Q: A lysine sits on a loop between two helices at the site in question. The target is ATP synthase subunit delta from Paraburkholderia phymatum, and the design is an 89-residue minibinder.

Target: MAELATIARPYAEALFGVAEAGDIAAWSTLVQELAQVARLPDVLSIASSPKVSRAQISDLLLAAVKSPLKDNAQAKNLVQMLVDNHRLPLLPEIATQFEELKNAREGAADALIVSAFPLEGAQLDGLVASLERKFKRKLKPTVQVDSSLIGGVRVTVGDEVLDTSVRARLASMQTALTA

Starting design: SKIEEMEELGYQILFVIMILIMANKEVRKEARKILKDKDEGDDEEGEKKVAKKIIKLYEKHIDYFKKNYDKEFFEKFKSVVEKAKKLLN

Predicted complex (target, then binder):
């Protein structure tokens, strides 16, 4: 069985790709306005009426939104495609997924990972997943190698530093022993 | 032709009704009642009944529409009402 989220995903991803080339916030407003309209039973009813052409339905939907993007050719093409494929009911889910993509992009923090040894592939993915759980946000990793750490990693996310390196532990032990 | 003019007016009335419903403002309930009549009346008499109702709605709330909707929509609504009056005469 196809799930609503699975069917909506290609539309949300394609729309987000368009939005990234422009003003993501403006596109978010547009898709939210369209989703609100698509929830109305009145709108869904008229979309199936034999008296109203698909082009007329597209014009009506675009006239109902306040976003200036309603005149944008890509916005018009999106609306027409959804109308042509009978996908107006997907708009609320498309809007939800678009917002998730927007939040993940805007919420991602740069993570500088300095590692004593080369770090890539599954090891990097595992570390990033662990760090994302710890910092409770998406991370955009950059990896550098610095063998002076001797072992482990030093991670910088914004103002926070997590240093699990062997060098840091040895320095801490030295301080405790010479105090 | 009169048939084409009637069909175009029918869509223009539908367009106005749907904008009033979607704006979720004071007149939504009145607009929904007219939409129901339009869905039920496909013939010329039904279309004339709907035309009369949209004229009455416009005239009852003209100052509200002028204040609360943008100028472009208000002028379109006014134009639709003028066309409806011509076809009823």
């Amino acid at each position: 069985m196809a799930e609503l989220a699975t069917i909506a995903r290609p539309y949300a991803e394609a729309l987000f790709g368009v939005a990234e080339a422009g003003d993501i916030a403006a596109w978010s407003t547009l898709v939210q306005e369209l989703a609100q309209v698509a929830r109305l039973p009145d709108v869904l009813s008229i979309a199936s009426s034999p008296k109203v052409s698909r082009a007329q339905i597209s014009d009506l939907l675009l006239a109902a939104v306040k976003s200036p993007l309603k005149d944008n050719a890509q916005a018009k093409n999106l609306v027409q495609m959804l109308v042509d494929n009978h996908r107006l009911p997907l708009l609320p889910e498309i809007a939800t997924q678009f917002e998730e993509l927007k939040n993940a992009r805007e919420g991602a923090a740069d993570a500088l990972i300095v590692s004593a040894f080369p770090l890539e592939g599954a090891q990097l993915d595992g570390l990033v997943a662990s760090l994302e759980r710890k910092f409770k946000r998406k991370l955009k990793p950059t990896v550098q190698v610095d063998s002076s750490l001797i072992g482990g990693v030093r991670v910088t996310v914004g103002d926070e530093v997590l240093d699990t390196s062997v060098r840091a532990r040895l320095a801490s032990m030295q301080t405790a022993l010479t105090a | 032709s009169k048939i084409e003019e009637m069909e175009e007016l029918g869509y223009q009335i539908l367009f106005v009704i749907m904008i009033l419903i979607m704006a979720n403002k004071e007149v939504r309930k009145e607009a929904r009642k007219i939409l129901k009549d339009k869905d039920e009346g496909d013939d010329e008499e039904g279309e004339k009944k709907v035309a009369k109702k949209i004229i009455k709605l416009y005239e009852k709330h003209i100052d509200y529409f002028k204040k609360n909707y943008d100028k472009e929509f208000f002028e379109k609504f006014k134009s639709v009402v003028e066309k409806a009056k011509k076809l009823l005469n």

How are the variants judged?

A: Structures and outcomes alike are computed rather than measured, with each mutation's effect inferred from how a model rates the predicted interface. Every variant is made from the best so far, the working design, and compared with it.

Q: What happens with Met22Val, in the binder's first helix?

A: Met22 has no dependable contacts, because the starting design cannot be placed reliably on the target. The variant probably scores below the start. With the shorter, branched valine the placement is still uncertain, so contacts offer no explanation. Methionine stays.

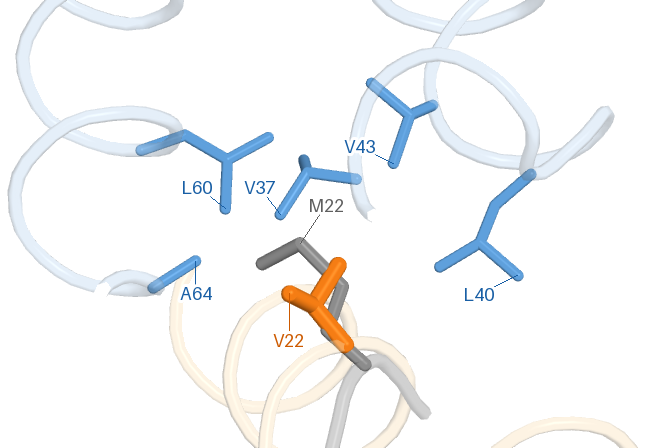
Met22Val near target Val37, Leu40, Val43, Leu60 and Ala64, with the old side chain gray, the new one orange and target residues blue. Only one of the repeated predictions is pictured each time, with dashes for its possible hydrogen bonds; a bond that most other predictions lack is treated as absent in the text.

Q: And Ile19Val, about a turn earlier?

A: Ile19 likewise has no assignable partner. Predicted binding is probably reduced. Valine keeps the branching and removes one carbon, but what that carbon contributes is unclear, and the mutation is dropped.

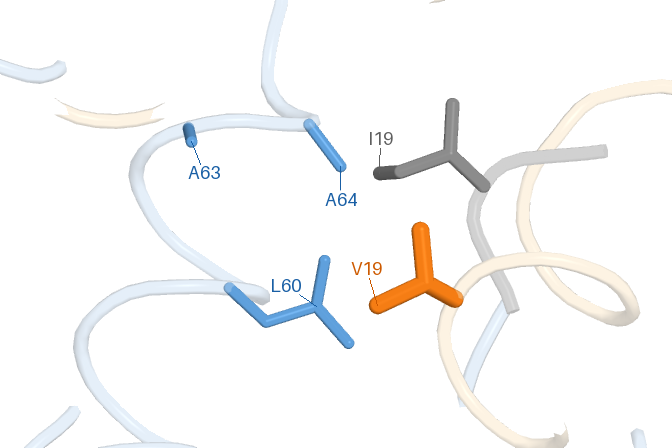
Ile19Val beside target Leu60, Ala63 and Ala64.

Q: What about Ile21His, Arg32Ile and Glu47Gln together?

A: These lie in the first, second and third helices respectively, with no established target contacts. The combination probably underperforms in silico and is set aside. It removes two charges and makes position 21 more polar, but the binding mode remains unresolved and no single mutation can be blamed.

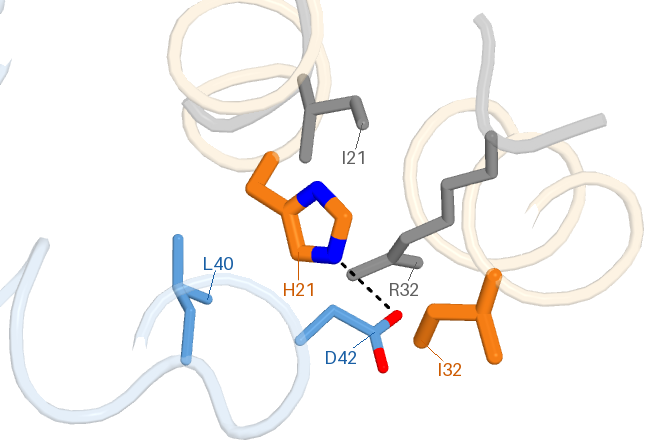
Ile21His and Arg32Ile with target Leu40 and Asp42.

Q: How does Leu14Phe fare?

A: What Leu14 touches from the first helix is unknown at this stage. The calculation probably disfavors the swap. The bulkier aromatic side chain brings no trustworthy docking to interpret, and leucine remains.

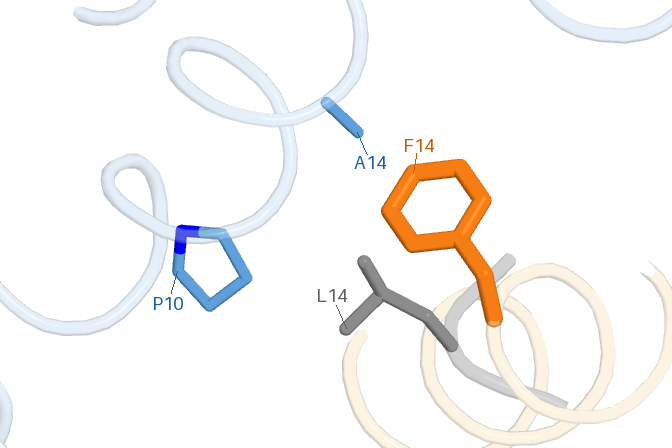
Leu14Phe near target Pro10 and Ala14, with the old binder laid onto the new pose.

Q: What does Tyr11Leu do?

A: The binder's Tyr11, also in the first helix, has no defined partner in the start. The variant probably scores lower and is not kept. Leucine gives up both ring and hydroxyl, but the complex is too uncertain to say whether either matters.

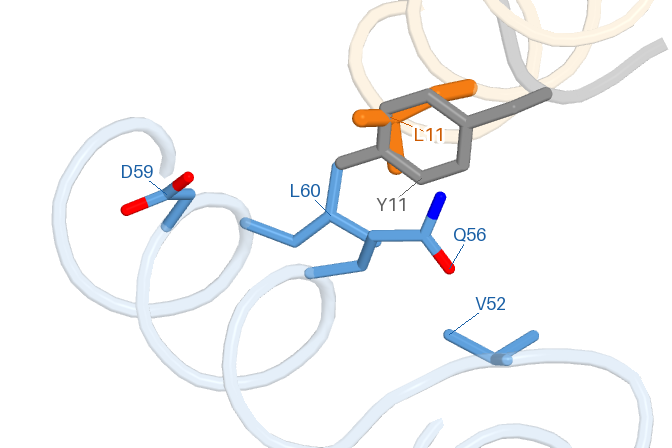
Tyr11Leu with target Val52, Gln56, Asp59 and Leu60.

Q: And the combination of Lys2Arg, Phe15Lys and Glu47Tyr?

A: Lys2 and Phe15 belong to the first helix and Glu47 to the third, all without reliable contacts. Predicted binding is essentially unchanged. The binder still finds no settled position, and opposing effects could be hidden within the trio. The start remains the working design.

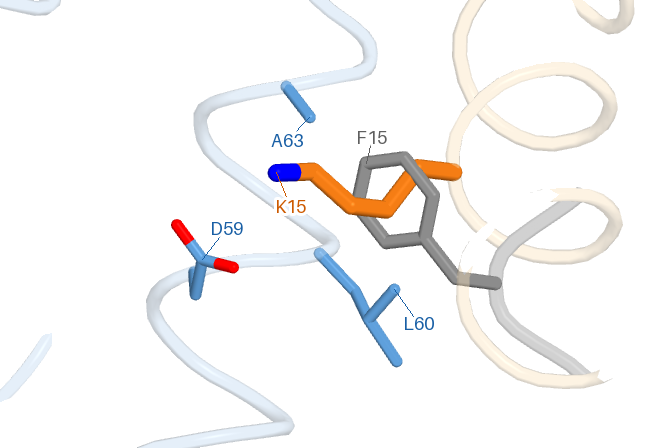
Phe15Lys near target Asp59, Leu60 and Ala63.

Q: What about a small polar residue, with Tyr11Ser?

A: Again the tyrosine's partners are undetermined. The modelled interface probably deteriorates, so tyrosine stays. Serine yields no interpretable contacts, though this result and the leucine one tentatively suggest that a large aromatic side chain suits the position.

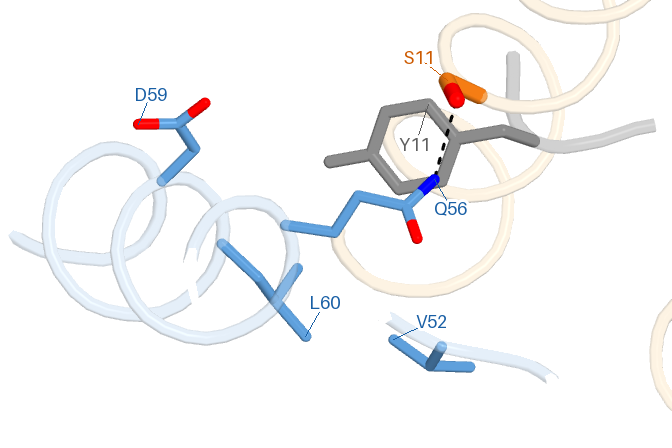
Tyr11Ser with target Val52, Gln56, Asp59 and Leu60.

Q: How does Leu14Lys compare?

A: It puts a charge in place of a leucine whose contacts are still unclear. The variant probably underperforms in silico and is discarded. Its orientation is doubtful too, so structure cannot say why leucine seems preferable to both lysine and phenylalanine.

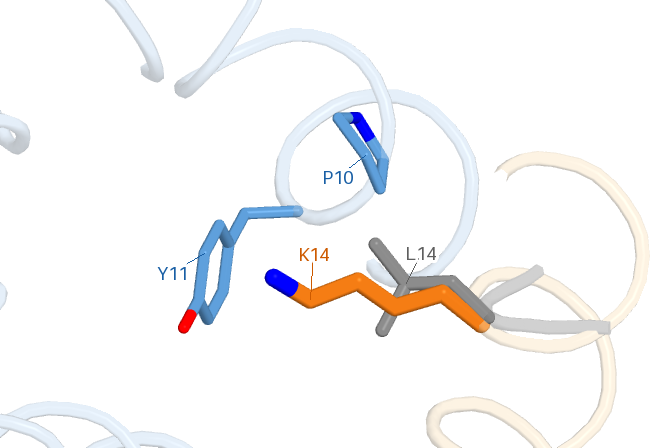
Leu14Lys near the target's Pro10 and Tyr11, with the old binder laid onto the new pose.

Q: What happens with Phe15Arg?

A: Phe15 has no contacts that can be trusted. With arginine, the modelled interface improves, and this becomes the working design. The binder now has a credible placement, in which Arg15 forms a salt bridge with target Asp59 and rests against target Leu60. Arginine plausibly suits this mixed surface because its charged tip pairs with the carboxylate while its hydrocarbon stem covers the leucine. The earlier lysine brought no such gain, although it came with two other mutations.

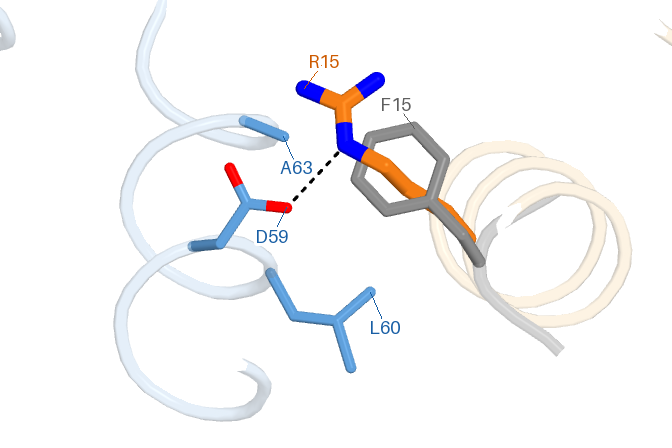
Phe15Arg beside target Asp59, Leu60 and Ala63.

Q: And Gly41Ala, in the loop after the binder's second helix?

A: Gly41 makes no persistent contact with the target. The variant scores far above the working design and replaces it. Ala41 makes a backbone hydrogen bond to target Lys51, the loop lysine. Contacts shift elsewhere too: binder Tyr11 and Leu14 now meet target Leu60, and Leu14 also reaches target Ile46. Binder Met18 leaves target Asp42 and Ile46, and binder Ile21 also leaves that aspartate. Alanine restricts the backbone more than glycine, so it may hold the loop in a shape suited to the hydrogen bond.

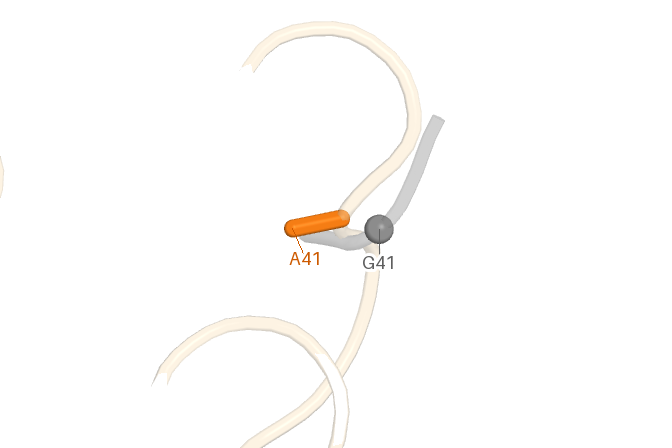
Gly41Ala with the old binder laid onto the new pose and no target residue close enough to be drawn.

Q: What does Met18Ile do?

A: Met18, in the first helix, lies against target Val43 and Leu60. Predicted binding is greatly reduced, and methionine is retained. With isoleucine the binder no longer docks reliably. Both residues are hydrophobic, so shape is the likely issue: methionine is long and flexible, while isoleucine branches right beside the backbone.

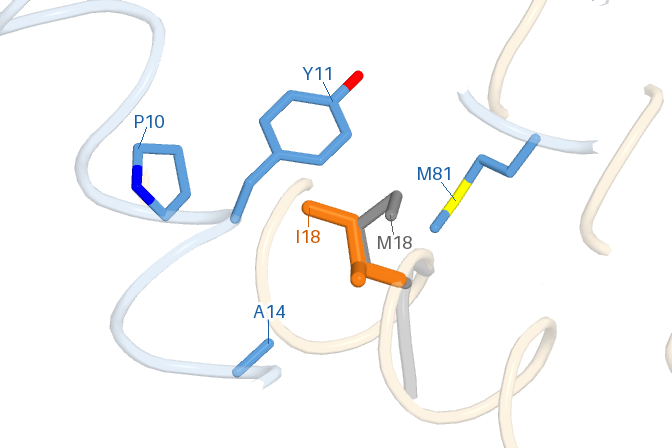
Met18Ile near the target's Pro10, Tyr11, Ala14 and Met81, with the old binder laid onto the new pose.

Q: How do Ile21Leu, Met22Phe and Asp39Leu fare together?

A: Ile21 touches target Leu40, and Met22 has a backbone hydrogen bond to target Lys66. Asp39, in the second helix, lies against target Ser45 and Ile46 and hydrogen-bonds to the serine. The variant slightly outperforms the working design in silico, and all three mutations are carried forward.

Leu21 touches target Leu40 and Asp42, while Phe22 covers target Val37 and Leu40. Leu39 stays against Ser45 and Ile46, trading the serine hydrogen bond for a backbone one to target Lys51. Binder Met18 moves from target Val43 to Ile46, and binder Arg32 meets target Asp42. Binder Leu14 loses Ile46, and binder Arg15 packs less closely with Asp59 while keeping the salt bridge. Better coverage of hydrophobic surface may explain the small gain, but no one mutation can be credited.

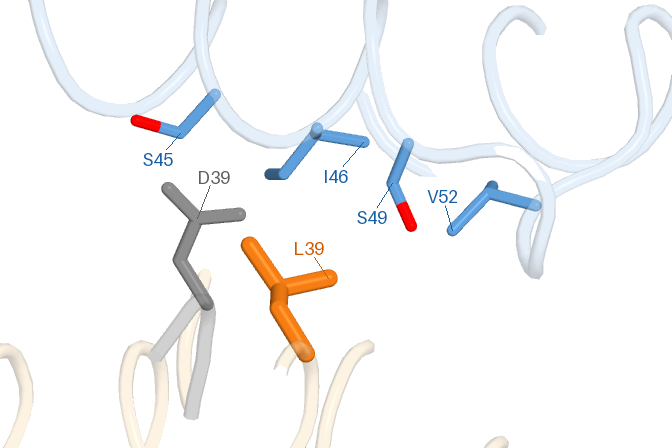
Asp39Leu with target Ser45, Ile46, Ser49 and Val52.

Q: What about Leu39Phe?

A: Leu39 sits against target Ser45 and Ile46, with its backbone hydrogen bond to Lys51. The modelled interface deteriorates sharply, so leucine stays. Phe39 keeps the hydrogen bond but touches target Ser49 instead. Binder Leu21 and Arg32 lose their packing against target Asp42, and binder Met18 slips from target Ile46 back to Val43. The ring is probably too bulky for leucine's place and disturbs the neighboring fit.

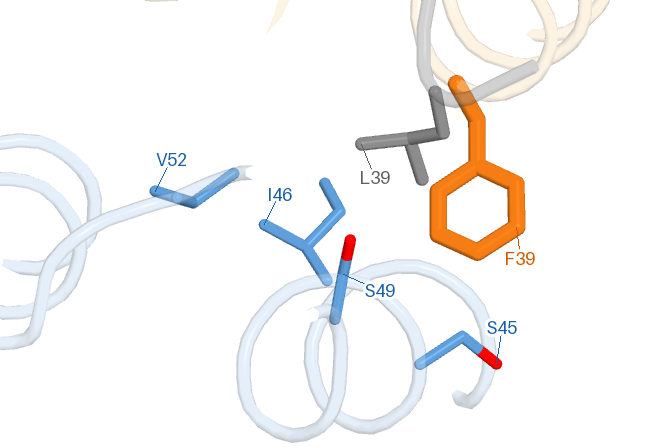
Leu39Phe with target Ser45, Ile46, Ser49 and Val52.

Q: And Arg15Phe, restoring the starting residue in this setting?

A: Arg15 pairs with target Asp59 and touches Leu60. The reversal is strongly disfavored by the calculation and is rejected. Phe15 contacts target Leu60 and Ala63 but cannot form a salt bridge. Binder Tyr11 also loses its hydrogen bond to Asp59. Binder Met18 and Leu39 leave target Ile46, although binder Leu14 gains it and Met18 gains target Val43. The new hydrophobic contacts apparently cannot compensate for depriving the aspartate of its polar partners.

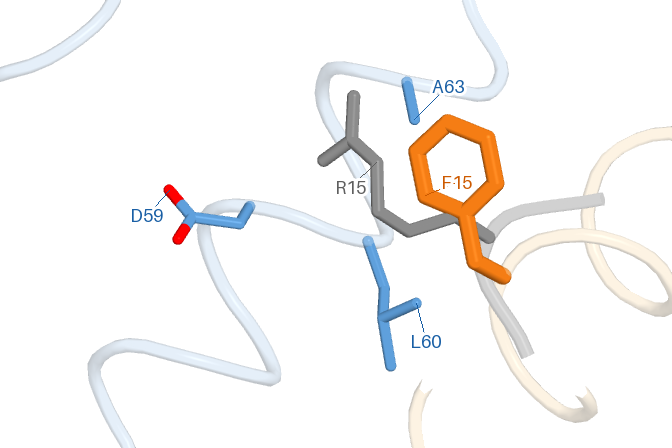
Arg15Phe beside target Asp59, Leu60 and Ala63.

Q: What happens with Tyr11Trp?

A: The binder's Tyr11 lies across target Gln56, Asp59 and Leu60, hydrogen-bonding to the aspartate. The variant scores slightly above the working design and takes its place. Trp11 keeps Gln56 and Leu60, gives up Asp59 and reaches target Val52. Its broader ring may cover enough nonpolar surface to offset the lost hydrogen bond, which fits the probable setbacks with the smaller leucine and serine.

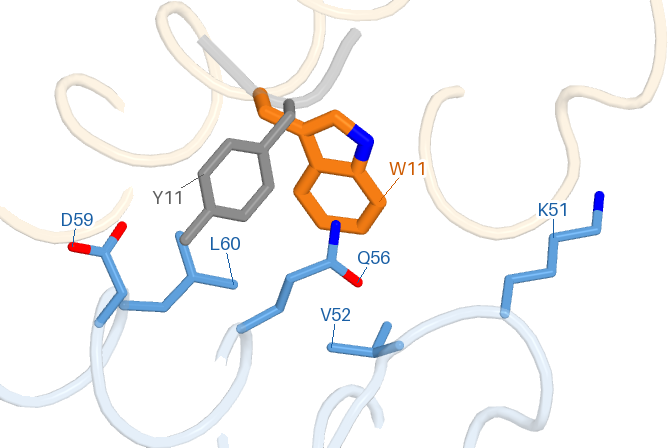
Tyr11Trp with target Lys51, Val52, Gln56, Asp59 and Leu60.

Q: With tryptophan in place, how does Arg15Phe fare?

A: Here Arg15 bridges to target Asp59 and rests against target Ala63. Predicted binding is again greatly reduced, and arginine stays. This time the phenylalanine variant has no dependable placement at all, consistent with the salt bridge helping to position the helix.

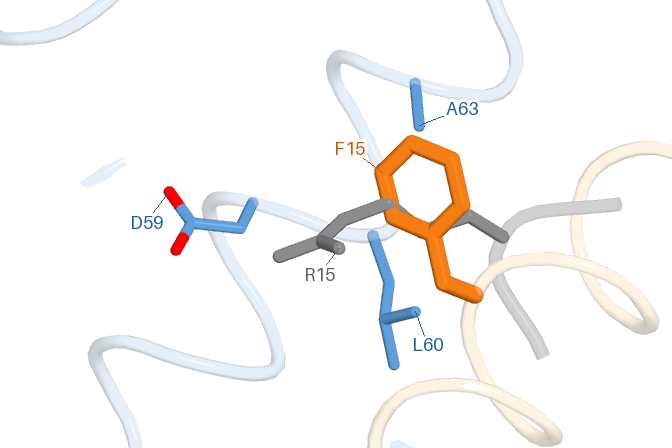
Arg15Phe near target Asp59, Leu60 and Ala63.

Q: And Arg15Lys, which keeps the positive charge?

A: Arginine starts with the same Asp59 and Ala63 contacts. Lysine underperforms it in silico and is not adopted. Lys15 still touches target Ala63 but makes no salt bridge, while binder Phe22 loses target Gln36 and binder Leu39 loses target Ile46. Charge alone seems insufficient. Arginine's longer reach and flat, hydrogen-bonding guanidinium group probably fit the aspartate better.

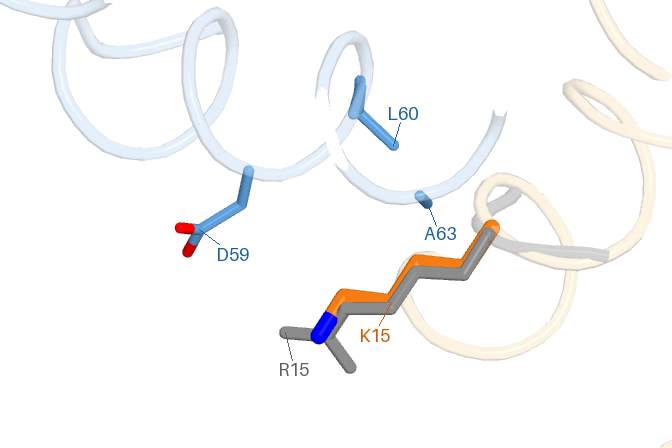
Arg15Lys beside target Asp59, Leu60 and Ala63.

Q: What does Asp42Glu do in the binder's loop?

A: The binder's Asp42 forms a salt bridge with target Lys51. Predicted binding is about unchanged, and the working design keeps aspartate. Glu42 has no lasting target contact, and binder Leu39 loses its contact with target Ile46. This salt bridge therefore seems to contribute little, perhaps because water readily takes its place.

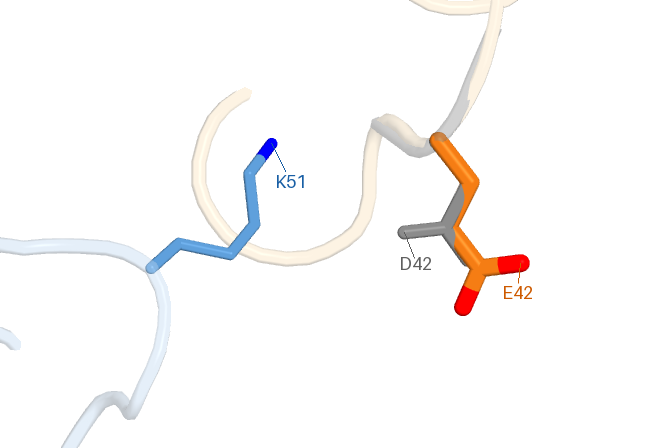
The binder's Asp42Glu with target Lys51.

Q: Which design comes out best overall?

A: It is the one carrying Tyr11Trp, Phe15Arg, Ile21Leu, Met22Phe, Asp39Leu and Gly41Ala. It scores far above the start, and its interface is confidently predicted.

Final design: SKIEEMEELGWQILRVIMILLFANKEVRKEARKILKDKLEADDEEGEKKVAKKIIKLYEKHIDYFKKNYDKEFFEKFKSVVEKAKKLLN

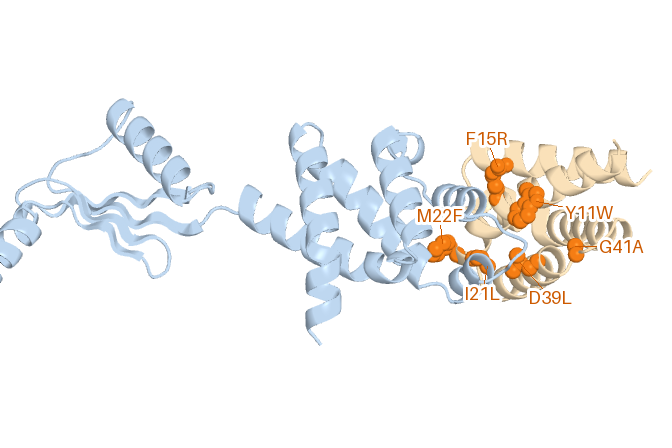
The whole final complex, with the target pale blue, the binder pale orange and side chains that differ from the start as orange spheres.

Q: What does this target want from a binder?

A: The predictions favor a mostly hydrophobic first helix with one well-placed charge, Arg15, paired with target Asp59. Binder Trp11, Leu14 and Met18 gather around target Leu60, supplying a broad aromatic ring, a medium aliphatic side chain and a flexible one that also reaches target Ile46 and Ala64. Binder Leu21 and Phe22 cover target Leu40, though their benefit is seen only together with Leu39.

On the binder's second helix, aliphatic Leu35 and Leu39 meet target Ile46, and Arg32 pairs with target Asp42. Binder residues 39 to 41 make backbone hydrogen bonds to target Lys51, with alanine strongly favored over glycine at 41. The salt bridge to that lysine appears dispensable.

The calculation disfavors phenylalanine or lysine at 15, isoleucine at 18 and phenylalanine at 39. Less certainly, it disfavors smaller residues at 11, phenylalanine or lysine at 14, and valine at 19 or 22. Keeping a residue's charge or hydrophobicity is not enough to preserve predicted binding here, because reach and shape appear to matter as well.